Scientist: An asparagine on the target has binder hydrogen bonds converging on it, beside a helical patch of hydrophobic side chains. The target is the CheA signal transduction histidine kinase from Allochromatium, possibly just one domain, and the design is a 68-residue minibinder.

Target: MRHLNHDVLDTLRETLGESDFFEVTNTFAQQFERQLQALRQHAECRELPECAHILHSLKGSAGNIGAQTLAEITQTFEQQIRGGDISLESMIEVLSSTINTTIDELRDSGYLGAAP

Starting binder: MMSEEERRAEELRRRLVRLFYRVRRGSKEEREEVRKELEELKNSDLDPPVKRLIRVLEDFIEIFNEDD

Structure prediction before any mutation:
């Protein structure tokens, strides 16, 4: 199952040029990991409004660069928090897996730069 | 040869790439100036790839402001 919207990513690549495109995608990948860590900390403290804020931000940024599965999953968890029916531990587990897979697919598809 | 519309679109794209650089390298004050430029651009009739790039740049500003 593909986690990426390749049309969005390819269009961004064409618009920015490769050098700037890779800077954007690497910055967003690093931010996804940072937002997961912040989300984990707030979830441990049961700080639901802060979790919802992070999820909203993550949904927007994931959608903007074409991380479509991540955007869909963050929207689902944001809705669950606002509806009061959420397992924070399960949310962190699912988001961690989704972010890791998204970054792996970005790398494997050449969206983070030339292969190592 | 490029048409006038294609030339204007390329100039706008180059402007947005320079705004990206200013956000990355600039101070918090510079990023606020970039935010104002982006708000003015959003009120224009822009092609969808340009609108998405503007949203990406807005995300960038938020990222770097949180780091400062």
């Amino acid at each position: 199952m593909r986690h990426l919207n390749h049309d969005v990513l390819d269009t961004l690549r064409e618009t920015l040029g490769e050098s700037d495109f890779f800077e954007v995608t690497n910055t967003f990948a690093q931010q996804f990991e940072r937002q997961l860590q912040a989300l984990r900390q707030h979830a441990e403290c049961r700080e639901l409004p802060e979790c919802a804020h992070i999820l909203h931000s993550l949904k927007g940024s994931a959608g903007n660069i074409g991380a479509q599965t991540l955007a869909e999953i963050t929207q689902t968890f944001e809705q669950q928090i606002r509806g009061g029916d959420i397992s924070l531990e399960s949310m962190i587990e699912v988001l961690s897996s989704t972010i890791n897979t998204t970054i792996d697919e970005l790398r494997d598809s050449g969206y983070l730069g030339a292969a190592p | 040869m490029m048409s006038e519309e294609e030339r204007r679109a390329e100039e706008l794209r180059r402007r947005l790439v320079r705004l990206f650089y200013r956000v990355r390298r600039g101070s918090k004050e510079e990023r606020e100036e970039v935010r104002k430029e982006l708000e003015e651009l959003k009120n224009s009739d822009l092609d969808p790839p340009v609108k998405r790039l503007i949203r990406v740049l807005e995300d960038f500003i938020e990222i770097f402001n949180e780091d400062d």

Colleague: That asparagine is N64. The binder's helix 3 runs past it and the target's F28, while helix 1 faces the target's T15, E23 and V24. Every structure and change in binding here is computed, not measured.

Scientist: Tell me what R24Y, R52M and R55S together do to predicted affinity.

Colleague: They lower it. Binder R24 had a salt bridge to target E23, R52 hydrogen-bonded to the backbone of target G63 and N64, and R55 bonded to N64 too. Losing that polar anchoring may be the trouble, but the variant has no reliable pose, and no single mutation can be blamed.

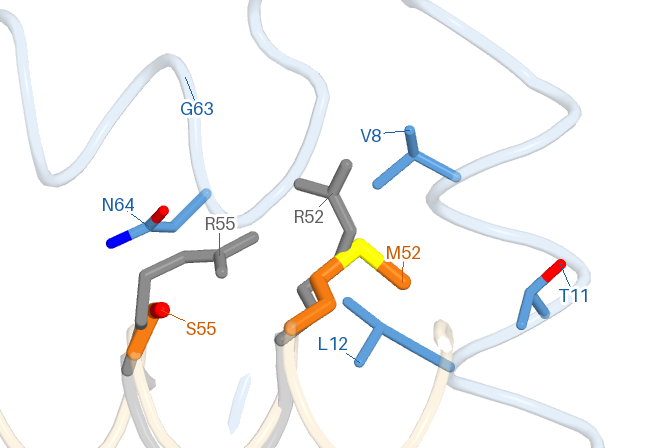
R52M and R55S near target V8, L12, G63 and N64, with old side chains gray, new ones orange and target residues blue. Throughout, dashed lines are the polar contacts of just the one model drawn; some don't hold up in repeat predictions, and the text doesn't count them.

Scientist: Where does the R24N, L53V, V56I variant land relative to the running best?

Colleague: Below it in the predictions, so the starting design stays. On helix 3, V53 and I56 keep their neighbors and add target T15 and L12, respectively. But the short, neutral N24 only grazes target E23 and T27, and binder R55 loses its bond to N64. Those polar losses may outweigh the added packing.

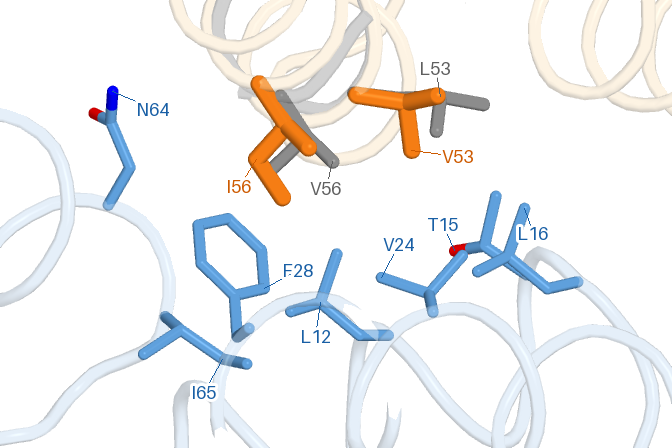
V56I and L53V among target L12, T15, L16, F28 and N64.

Scientist: Does F60Q cost us anything in binding?

Colleague: No, it is predicted to gain binding and becomes the running best. The helix 3 phenylalanine lay against target V24, T27 and F28. Glutamine keeps only T27, while binder R55 settles against target N64. Perhaps the ring is too bulky for this spot.

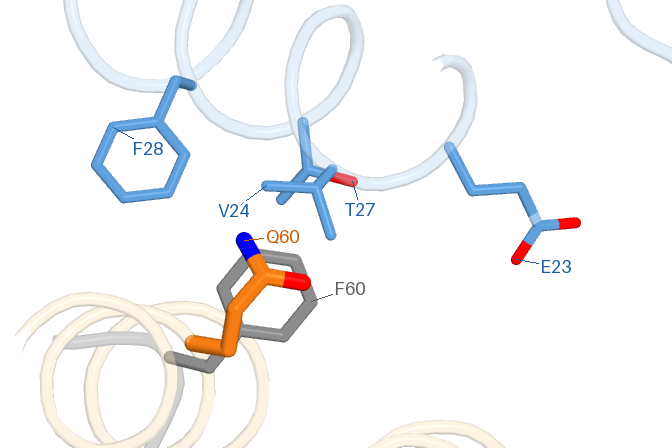
F60Q beside target V24, T27 and F28.

Scientist: Tell me what R13Q, F20W and F64Q do to affinity.

Colleague: They lower it sharply in the prediction, leaving no trustworthy pose. Binder R13 had bonded to the backbone of target T15, F20 rested on target V24, and F64 brushed target T27. Tryptophan might crowd the interface, or either glutamine might remove useful support; this variant cannot separate them.

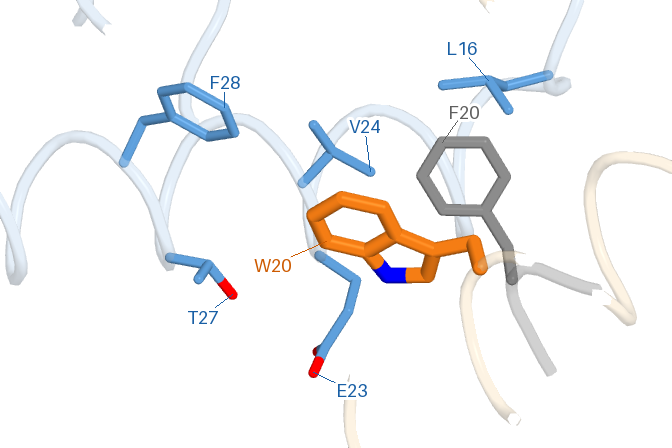
F20W near target L16, E23 and V24.

Scientist: Where does I63N land?

Colleague: Far below the running best, as modelled. The helix 3 isoleucine covered target T27 and Q31. Asparagine hydrogen-bonds to target Q31, S57 and S61, but binder R55 loses hold of N64, and R24 stops leaning on E23. Polar groups must shed water to pair up, so the new bonds may poorly repay the lost hydrophobic cover.

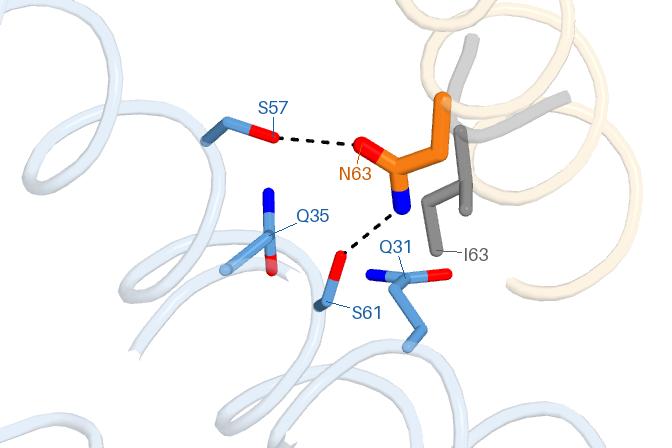
I63N near target Q31, S57 and S61, with the old binder overlaid on the new pose.

Scientist: Does D67L cost us any binding?

Colleague: No, predicted binding improves, and the mutation is kept. Near the end of helix 3, the aspartate formed a salt bridge with target R34, which leucine merely skims. Exposed salt bridges are often worth little, and leucine favors helices, but the contacts alone don't explain the gain.

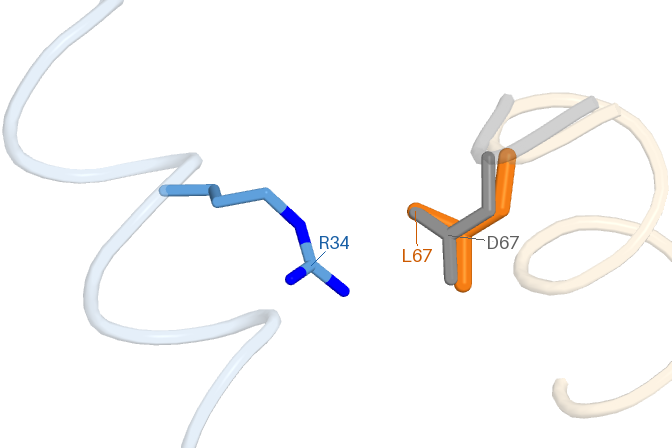
D67L beside target R34.

Scientist: Tell me what R24F does to affinity.

Colleague: It lowers predicted affinity a great deal. The helix 1 arginine paired with the target's acidic D20 and E23. Phenylalanine goes to target T27 and F28 instead, the pose shifts, and binder R52 loses its backbone bonds to G63 and N64. In this design, the charge pairing seems to help hold the binder in register.

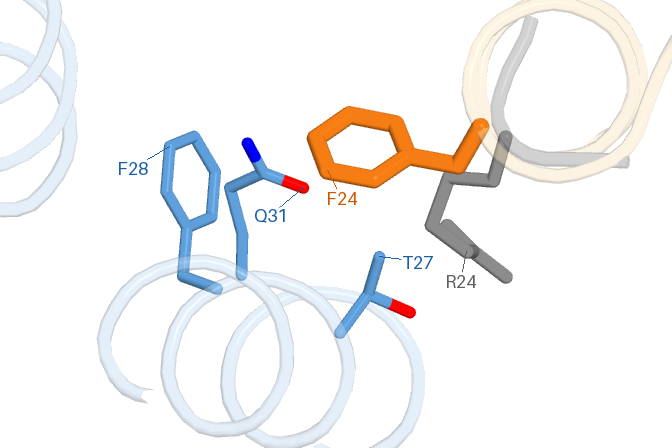
R24F near target T27, F28 and Q31, with the old binder overlaid on the new pose.

Scientist: Where does V17I land?

Colleague: On par in the predictions, so it is not carried forward. Valine and isoleucine both rest against target L16 from helix 1, and the extra carbon finds no new partner.

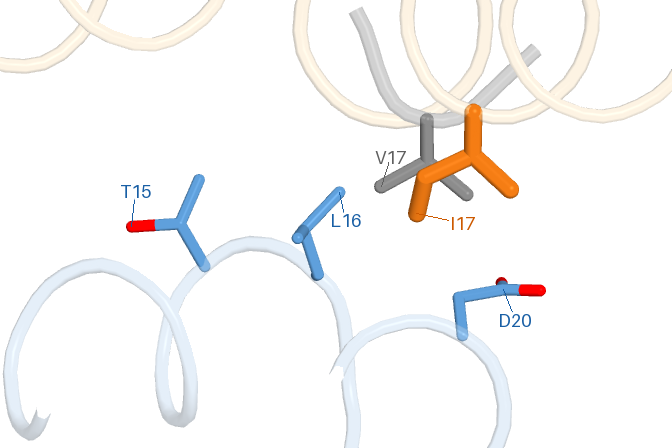
V17I near target T15, L16 and D20.

Scientist: Is there a binding cost to V50L?

Colleague: No, there is a computed gain, and this is the new running best. The helix 3 valine had no lasting contact with the target. Leucine just reaches target T15, while binder R52 stops resting on N64. That hardly explains the gain, though leucine's greater liking for helices may contribute.

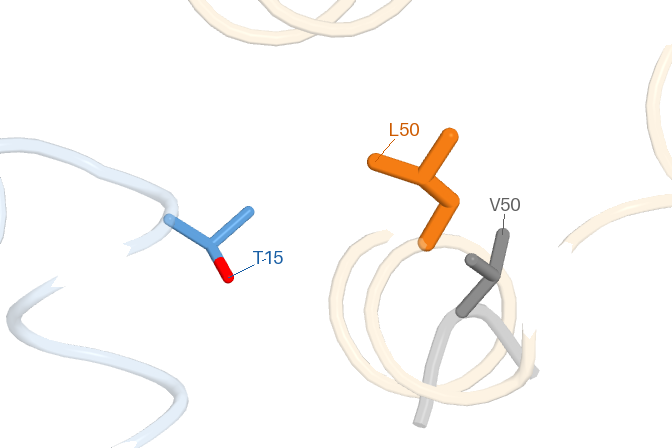
V50L beside target T15.

Scientist: Tell me what V17I and Y21H do together.

Colleague: They raise predicted affinity, and both are kept. Binder I17 still meets target L16. Y21 had no steady partner, but histidine lies against target D20 and hydrogen-bonds to it, while binder F20 trades L16 for D20. Histidine is the likelier contributor, since V17I alone was neutral, although that was before V50L.

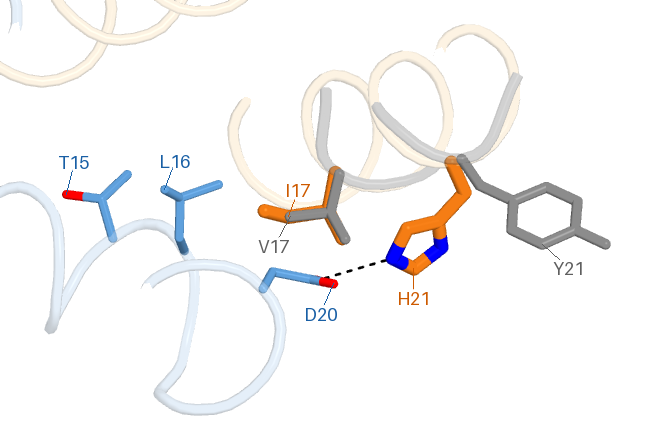
V17I and Y21H near target T15, L16 and D20.

Scientist: Where does R24F land on this background?

Colleague: Far below the running best, by prediction. The salt bridges to target D20 and E23 vanish, and the ring sits against target T27, F28 and Q31 in a different pose. Again, the binder seems to lose its register without the arginine.

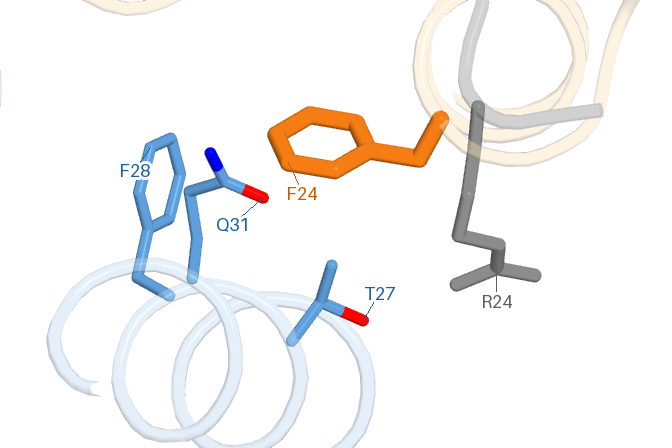
R24F near target T27, F28 and Q31, with the old binder superimposed on the new pose.

Scientist: Does R55N cost us anything?

Colleague: No, modelled binding holds, and the running best is unchanged. The arginine lay along target N64 and hydrogen-bonded to it, whereas asparagine hardly reaches it. That side-chain bond appears dispensable here.

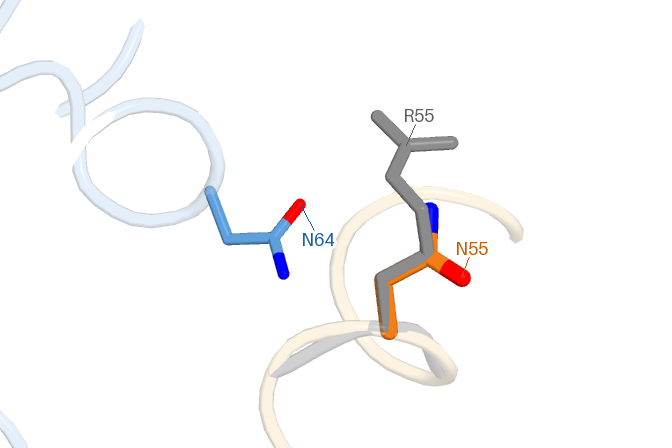
R55N beside target N64.

Scientist: Tell me what F20L, R55G and Q60L do to affinity.

Colleague: They raise it in the prediction, and all are carried forward. Binder L20 keeps target D20 and V24 but lets go of E23. G55 bonds to target N64 through its backbone, and binder R52 regains its packing there. L60 keeps target T27 and exchanges V24 for F28, offering a hydrophobic surface without a ring's bulk. Smaller side chains may let the helices seat better, but the credit belongs to the set.

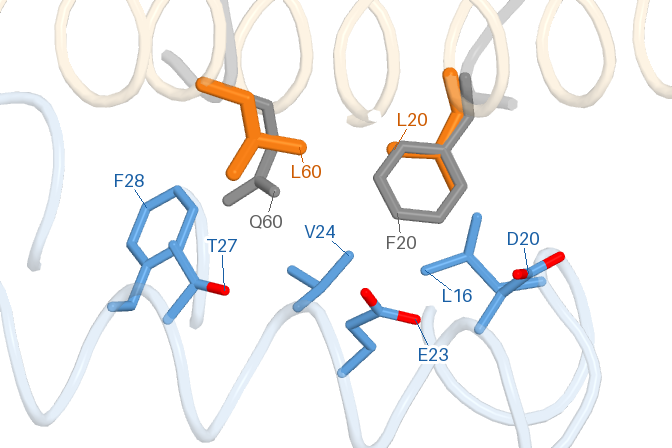
F20L and Q60L among target D20, E23, V24, T27 and F28.

Scientist: Where does R24F land with those in place?

Colleague: On par, as computed, so the arginine stays. The salt bridges to target D20 and E23 go, but the ring now remains nearby, on target E23 and V24. The preceding mutations may have made room for it, or steadied the pose enough to spare the charge.

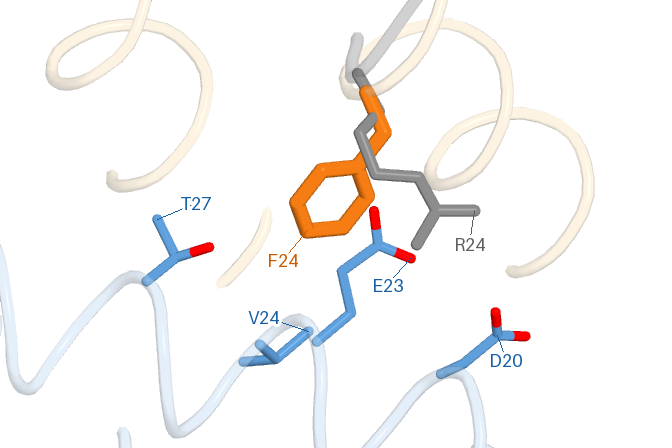
R24F near target D20, E23 and V24.

Scientist: Do R24F, K51R and R52I together cost us binding?

Colleague: No, predicted binding holds, though they are not adopted. Binder F24 again meets target E23 and V24, and position 51 has no steady contact with either side chain. I52 keeps target L12 but gives up V8, N64 and the backbone bond to G63. Binder V56 picks up L12 and D59 leans on N64, which may compensate.

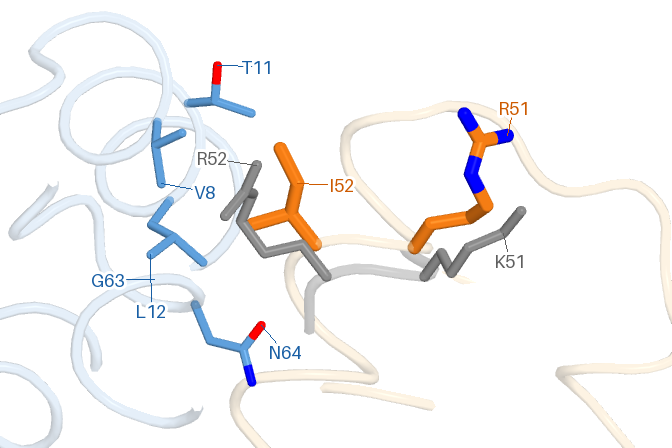
R52I and K51R near target V8, L12, G63 and N64.

Scientist: Tell me what R24F with D59G does to affinity.

Colleague: The prediction leaves it about unchanged, so the running best stands. Binder D59 lay against target F28 and S61 and bonded to N64; glycine only brushes F28 and N64. F24 covers target E23, V24 and T27, while binder R25 takes up a salt bridge with E23 and V56 reaches L12. Neighbors seem able to offset the losses.

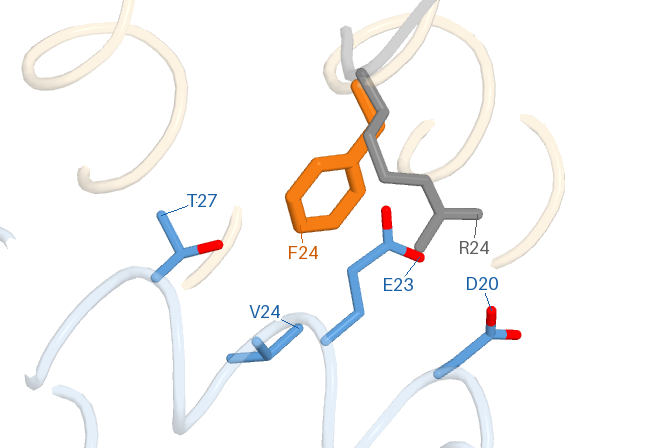
R24F near target D20, E23, V24 and T27.

Scientist: Which design is best overall?

Colleague: The one carrying V17I, F20L, Y21H, V50L, R55G, F60L and D67L relative to the start. It is predicted to bind far better, with a confidently modelled interface.

Final binder: MMSEEERRAEELRRRLIRLLHRVRRGSKEEREEVRKELEELKNSDLDPPLKRLIGVLEDLIEIFNELD

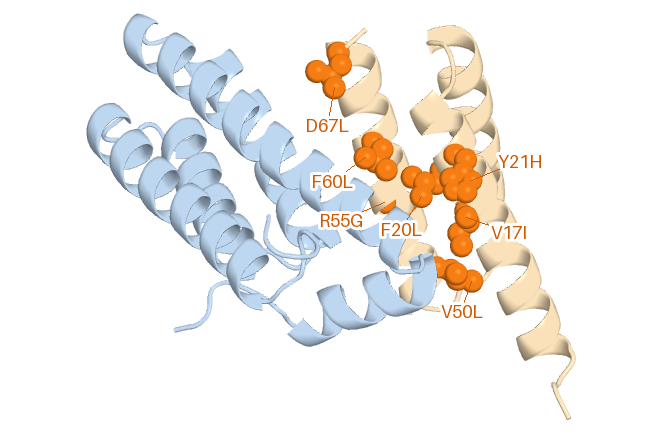
The whole final complex, with the target pale blue, the binder pale orange and side chains that differ from the start as orange spheres.

Scientist: So what does this target want from a binder?

Colleague: The predictions favor aliphatic side chains along its hydrophobic patch: binder I17 and L53 on target L16, L20 on V24, and V56, L60 and I63 around F28. Leucines at binder 50 and 67 help at the edges, for less clear reasons.

Around that core, they favor polar partners: binder H21 and R24 for the target's acidic D20 and E23, and R13 for the T15 backbone. Binder R52, D59 and the G55 backbone hold the target's G63 and N64, although R52 and D59 can each be replaced in combination variants without predicted loss.

They argue against asparagine at binder 63 and, more mildly, phenylalanine at 60. Avoid stripping several polar anchors at once, and keep the arginine at 24 unless its surroundings tolerate a ring: phenylalanine there is neutral at best, and only once L20, G55 and L60 are in place.